Q: The target is the flagellar protein FliS from Actinomycetes.

Target sequence: MSADPRARYLHQRVMTATPGQRVVMLYDRLALDLTRADDALADTVSDVYSAGQHVDHAMQIVAELAGSLRHERGGPADNLASIYYYLLGELTAVRGGATARLAGARDIVGTLRDAWSTAVTSTMAPAAAGAWVG

Starting minibinder: SIEERKKELIRILRKNLRKIEGISEEEVEEVVKNAEKLLEKEDDPLELEFIVTFAIAVSKILGKLKQR

Backbone model:
């Protein structure tokens, strides 16, 4: 056993996660990447290189989400796909120096992440989910 | 039952869509019709919730983008 036991445990969780749990994990990593990029740019010595690496990883996650949507849904899931493509365009612009666009991208990711978390919570506690109507 | 939940989710969808700034009743009903088609073919409880929560989130995001 040369590998860290926690690393092995986390790998096993990812491989056995339901499709919904995997998407939540991707959104969590995406949100973290964008937070780290924002922190790197906000430092008194702005670390554009580190921010760029975080944004690159975020773009990979968005591409994976977009690809997974096409694969699983088929047909026209057009609006969600459009948002993922918009995100890729915004993150590309951030990589090219338009760093002010990062805040909007983080807001979109947060909105989607909240929707995903709400859906998971609603299936775990249906009575509690009904309360959010009021 | 699954059918009762689908009806409840549509009520939730409409209520939340109407809270979106600048959304028209025509836009609300278009989103609802699309969600009804997706719910019709779905039996997985988690997928039912995803259809509606994502429809709400997507509508909010697109609404904000139109404000520009």
């Amino acid at each position: 056993m040369s590998a860290d036991p926690r690393a092995r445990y986390l790998h096993q969780r990812v491989m056995t996660a339901t499709p919904g749990q995997r998407v939540v994990m991707l959104y969590d990593r995406l949100a973290l990447d964008l937070t780290r990029a924002d922190d790197a740019l906000a430092d008194t010595v702005s670390d554009v290189y580190s921010a760029g690496q975080h944004v690159d990883h975020a773009m990979q996650i968005v591409a994976e989400l977009a690809g997974s949507l096409r694969h699983e849904r088929g047909g026209p899931a057009d609006n969600l796909a459009s948002i993922y493509y918009y995100l890729l365009g915004e993150l590309t612009a951030v990589r090219g120096g338009a760093t002010a666009r990062l805040a909007g991208a983080r807001d979109i990711v947060g909105t989607l992440r909240d929707a995903w978390s709400t859906a998971v919570t609603s299936t775990m506690a249906p009575a509690a989910a009904g309360a959010w109507v009021g | 039952s699954i059918e009762e939940r689908k009806k409840e989710l549509i009520r939730i969808l409409r209520k939340n869509l109407r809270k979106i700034e600048g959304i028209s009743e025509e836009e609300v009903e278009e989103v609802v019709k699309n969600a009804e088609k997706l719910l019709e073919k779905e039996d997985d409880p988690l997928e039912l919730e995803f259809i509606v929560t994502f429809a709400i989130a997507v509508s909010k995001i697109l609404g904000k983008l139109k404000q520009r």

A: None of these binders has been made or tested, so every structure and binding effect is a prediction.

Q: What is the predicted net effect of I61L on binding?

A: A large loss. In the binder's third helix, Leu61 meets the same hydrophobic target patch as Ile61: Ile83, Ile108, Thr111 and Leu112. But the binder repositions, and farther along that helix Leu46 loses target Val120 while Glu49 loses target Ala119 and Ser122. The patch may suit isoleucine's branching better than leucine's.

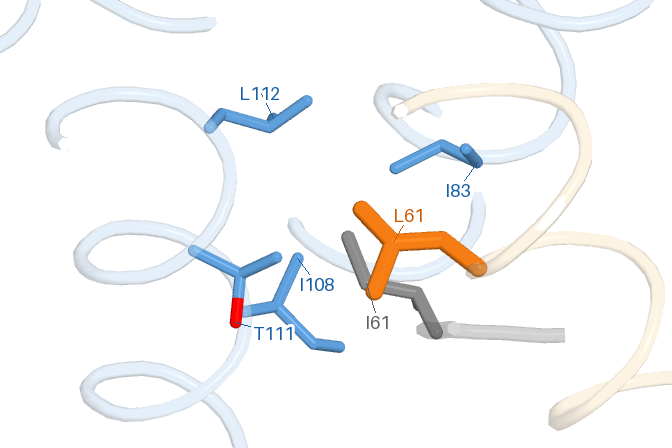
I61L beside target Ile83, Ile108, Thr111 and Leu112, with the old side chain gray, the new one orange and target residues blue. These views use one predicted model apiece and draw its polar contacts as dashes; a bond that most other predictions lack is treated as absent in the text.

Q: Does E47V make the binder stick better in the model?

A: No, predicted binding worsens. Neither glutamate nor valine at this third-helix position keeps a lasting contact with FliS, so the effect appears indirect. Binder Glu49 loses target Ser122, and binder Thr53 loses both target Thr118 and its hydrogen bond to the backbone of target Ala115.

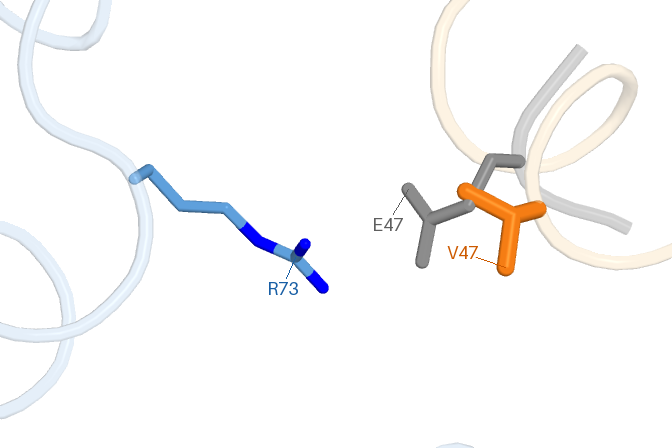
E47V with target Arg73.

Q: What do I12L and A57S together do to predicted affinity?

A: They reduce it. In the binder's first helix, Leu12 gives up the contact Ile12 makes with target Trp132. In the third, Ala57 grazes target Thr111, Leu112 and Ala115, while the more polar Ser57 grazes only Ala115. The binder also moves, costing its Leu46 and Glu49 contacts. Neither substitution can be blamed individually.

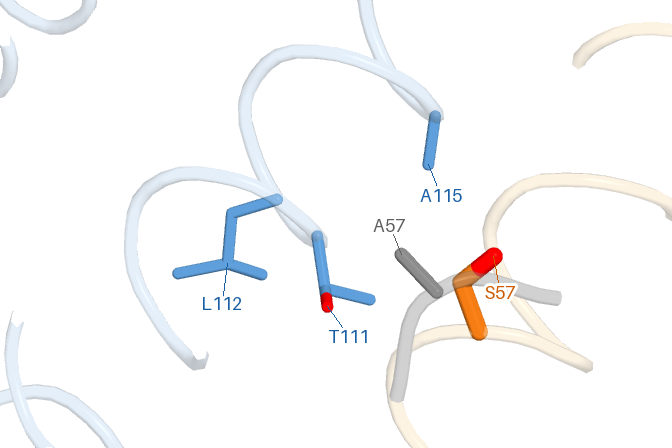
A57S with target Thr111, Leu112 and Ala115.

Q: Would skipping P45L mean missing a better binder?

A: No, binding is expected to decline. Binder Pro45, near the start of the third helix, brushes target Thr123, and leucine does not. The binder settles differently, reaching target Pro126, Ala128 and Trp132 but losing the hold of its Leu46 and Glu49 on target Ala119, Val120 and Ser122. Proline's rigidity may help position this end of the helix.

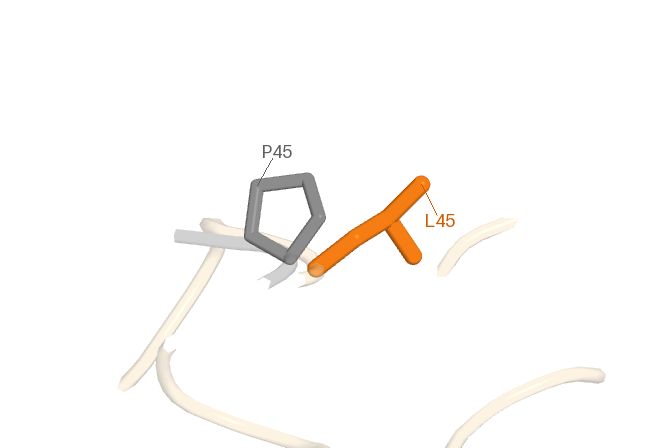
P45L with the old binder overlaid on the new pose and no target residue near enough to draw.

Q: Is K15V predicted to be better, worse or a tie?

A: A tie. Neither lysine nor valine at this first-helix position engages FliS consistently, which probably explains why losing the charge matters little. The starting design remains the parent sequence.

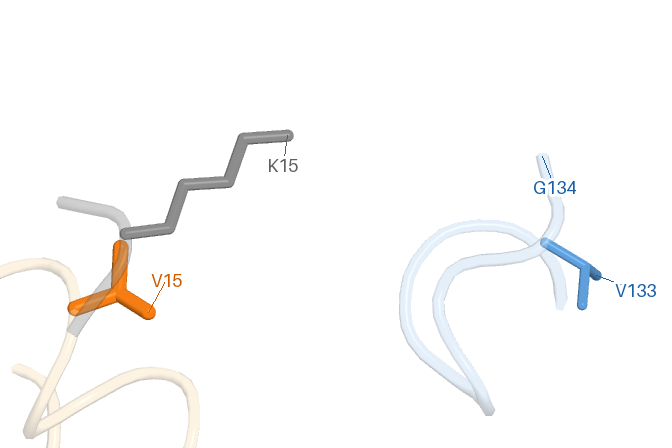
K15V with target Val133 and Gly134.

Q: What is the net effect of combining E47F and E49D?

A: A predicted loss. Binder Phe47 makes new contacts with target Gln21 and Trp116. However, where binder Glu49 lies against target Ala119, Ser122 and Thr123, the shorter Asp49 only skims Ala119 and Thr123. The binder shifts, and its Thr53 loses the backbone hydrogen bond. Reduced reach at position 49 is a plausible cause, but the pair cannot be separated.

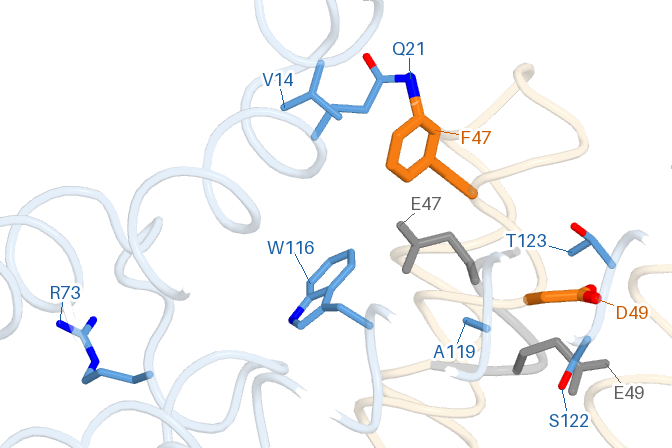
E47F and E49D among target Val14, Gln21, Arg73, Trp116, Ala119, Ser122 and Thr123.

Q: Does R5L help the binder stick?

A: No, modelled binding gets worse. Arg5, in the binder's first helix, lightly touches target Ser122, and leucine loses that contact. The binder moves to meet target Pro126, Ala127 and Ala131, while its Leu46 loses target Val120 and Thr123 and its Glu49 loses target Ala119. So faint an original contact does not readily explain the rearrangement.

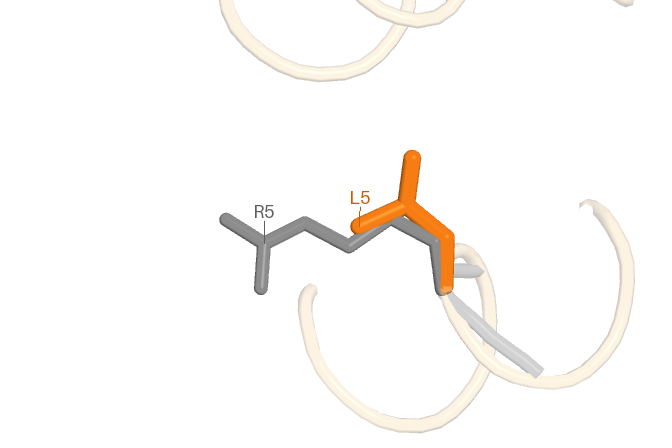
R5L with the old binder superposed on the new pose and no target residue within drawing range.

Q: What does T53Y do to affinity?

A: The prediction is that it raises it. Binder Tyr53, midway along the third helix, gives up threonine's hydrogen bond to the backbone of target Ala115 but still rests against target Ala115, Thr118 and Ala119. A broad ring may cover these small side chains well enough to outweigh the lost bond. This variant becomes the parent sequence.

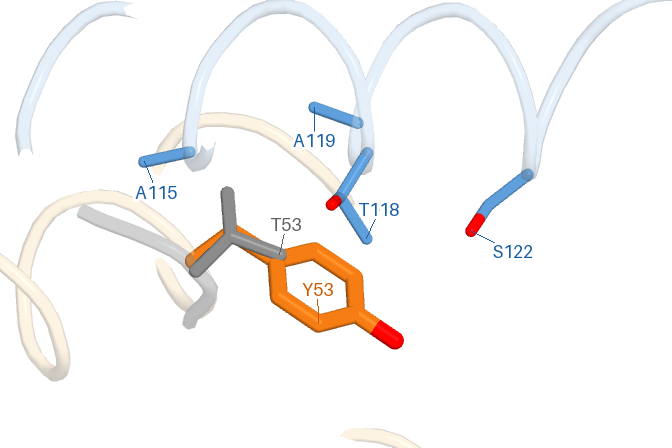
T53Y with target Ala115, Thr118, Ala119 and Ser122.

Q: Would leaving out F54I mean passing over a better binder?

A: Yes, it is predicted to bind better. Binder Phe54 contacts target Tyr27, Leu80, Leu112, Ala115 and Trp116. Ile54 keeps only Ala115 and Trp116, and the binder adjusts its position. The contacts alone do not explain the gain, but a smaller hydrophobic side chain may let the helix seat more comfortably. F54I joins T53Y in the parent sequence.

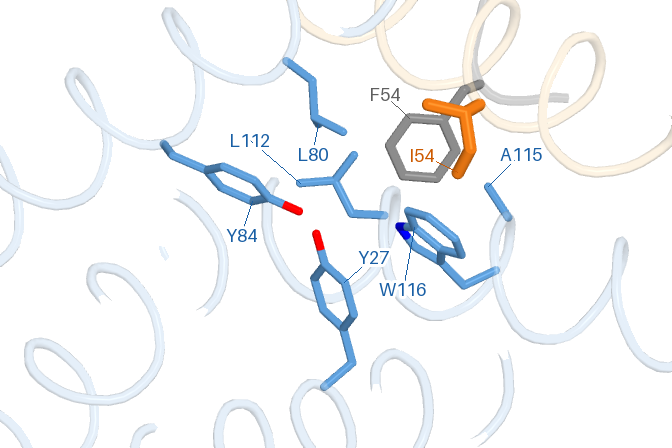
F54I among target Tyr27, Leu80, Tyr84, Leu112, Ala115 and Trp116.

Q: How does V58I compare in this round: better, worse or a tie?

A: A predicted tie. One helical turn beyond binder Ile54, both valine and isoleucine sit against target Asn79, Leu80 and Ile83. The binder shifts and its Ala57 gains contact with target Leu112, with no evident benefit. The site seems to accept either branched side chain, and the parent sequence keeps valine.

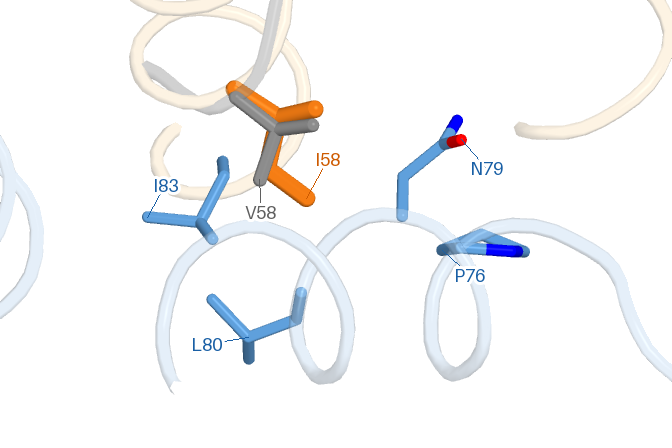
V58I with target Pro76, Asn79, Leu80 and Ile83.

Q: What is the net effect of F50T together with S59H?

A: A predicted gain. Both lie in the binder's third helix. Phe50 spans target Gly20, Trp116, Ala119 and Val120, whereas Thr50 retains only Trp116. His59 brushes target Asn79, where Ser59 has no regular partner. Less bulk at 50 or the added touch at 59 could help, but neither is isolated. Both enter the parent sequence.

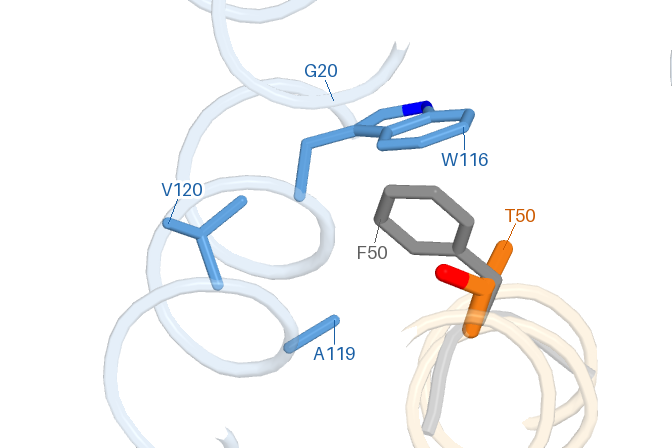
F50T with target Gly20, Trp116, Ala119 and Val120.

Q: Do Y53F and I61L together make the binder stick better?

A: No, computed binding weakens. Without the hydroxyl, binder Phe53 leaves target Thr118 and lies against target Gly20, Trp116, Ala119, Val120 and Thr123. Binder Leu61 keeps isoleucine's partners. The binder moves and makes new contacts, but its Leu46 and Glu49 suffer the same losses as with I61L alone. That substitution could account for the decline, so the hydroxyl's value stays uncertain.

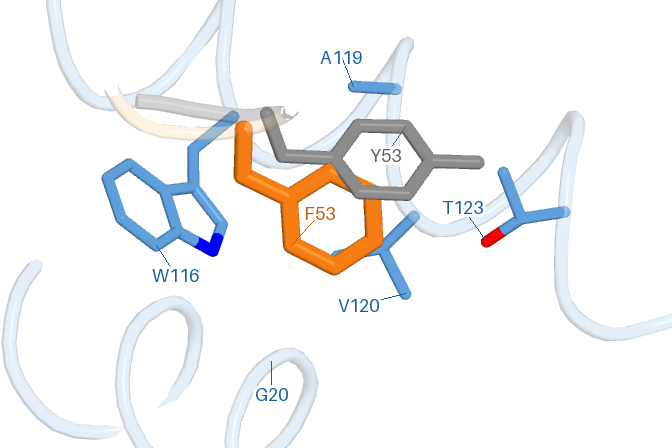
Y53F with target Gly20, Trp116, Ala119, Val120 and Thr123, the old binder overlaid on the new pose.

Q: What does I54Y do to predicted affinity?

A: It reduces it. Binder Tyr54 keeps isoleucine's contacts with target Ala115 and Trp116, adds target Leu80, and hydrogen-bonds to target Tyr27. Those additions bring no overall benefit, which suggests that an aromatic ring fits this site poorly. Ile54 stays.

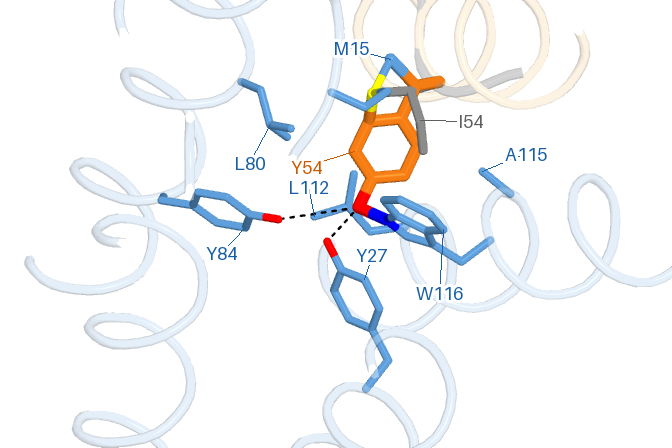
I54Y among target Met15, Tyr27, Leu80, Tyr84, Leu112, Ala115 and Trp116.

Q: Would omitting A57T mean overlooking a better binder?

A: No, predicted binding falls sharply. Binder Thr57 presses against target Thr111, Leu112 and Ala115, which alanine only grazes. Binder His59 gains a hydrogen bond to target Asn79, but the salt bridge from binder Lys64 to target Asp107 disappears. As the earlier pair containing serine also hints, this close-fitting spot may take poorly to a larger, polar side chain.

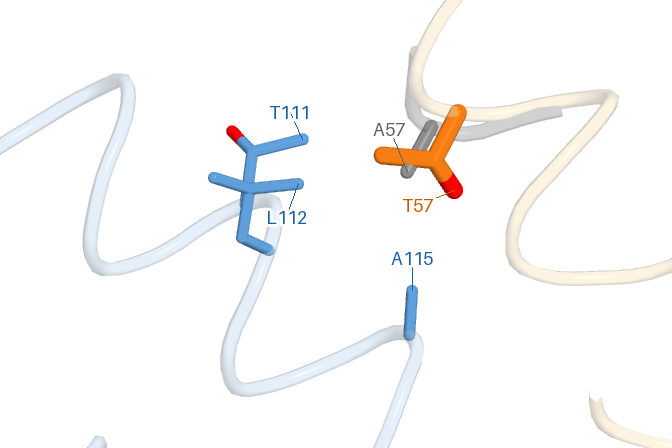
A57T with target Thr111, Leu112 and Ala115.

Q: Is N34Q with Y53T better, worse or a tie?

A: Much worse, by prediction. In the binder's second helix, position 34 trades a light touch on target Gly74 for similar ones on target Gly75 and Pro76. Binder Thr53 regains its hydrogen bond to the backbone of target Ala115 but lacks tyrosine's contacts with target Thr118 and Ala119. Given the earlier gain from T53Y, losing the ring is the likelier cause, though N34Q may contribute.

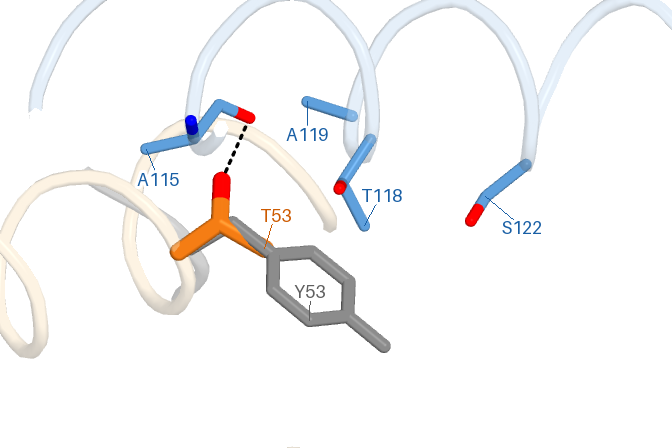
Y53T with target Ala115, Thr118, Ala119 and Ser122.

Q: What is the net effect of I54F?

A: A loss in modelled binding. Binder Phe54 adds target Leu112 to isoleucine's partners, Ala115 and Trp116, but binder Val58 loses target Leu80. Isoleucine thus outperforms phenylalanine with either Phe50 or Thr50 nearby in the binder, supporting the idea that a ring here hinders the helix's fit.

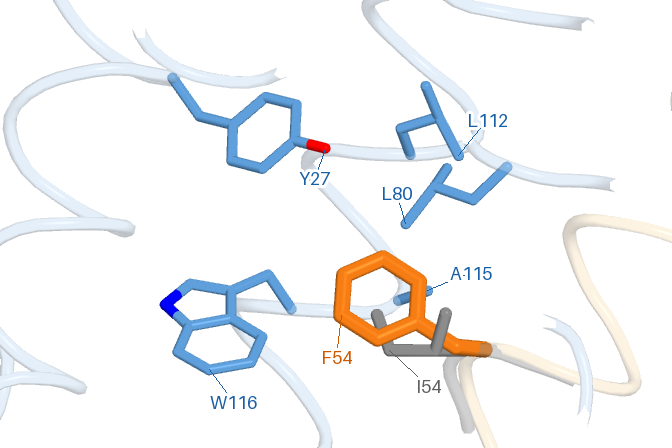
I54F with target Tyr27, Leu80, Leu112, Ala115 and Trp116.

Q: Which design comes out best overall?

A: The one carrying F50T, T53Y, F54I and S59H. It is predicted to bind far better than the starting design, and its interface is modelled with confidence.

Final sequence: SIEERKKELIRILRKNLRKIEGISEEEVEEVVKNAEKLLEKEDDPLELETIVYIAIAVHKILGKLKQR

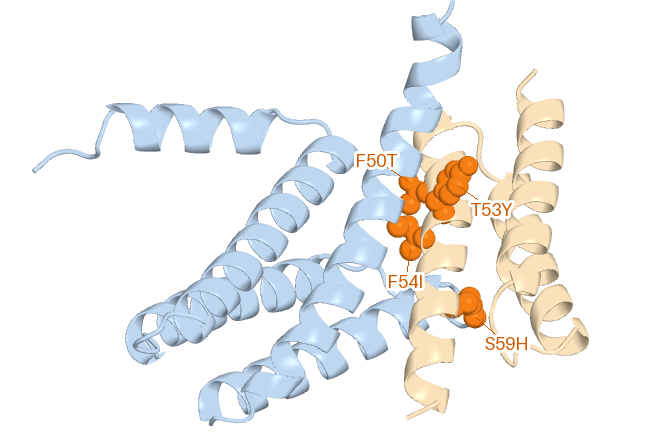
The whole final complex, with the target pale blue, the binder pale orange and side chains that differ from the start as orange spheres.

Q: What does this target want from a binder?

A: The predictions favor a largely hydrophobic face on the binder's third helix, supported by second-helix Leu38 against target Pro76. At one end, binder Leu46 and the long Glu49 cover the target stretch from Ala119 to Thr123, where many weaker variants lose contact. In the middle, they favor tyrosine at 53 over target Thr118 and Ala119, compact isoleucine at 54 against target Ala115 and Trp116, and small alanine at 57. Binder Thr50, beside target Trp116, and His59 are supported only as a pair.

Farther along, valine or isoleucine at 58, isoleucine at 61 and leucine at 62 suit the surface around target Ile83. Binder Lys64 supplies a positive charge for target Asp107, and binder Leu65 rests against target Tyr86.

The predictions disfavor aromatic rings at binder position 54, threonine at 53 or 57, and leucine at 61. They also discourage R5L, P45L and E47V, even though those positions have little direct contact. An extra contact or hydrogen bond appears to matter less than keeping the whole helix well seated.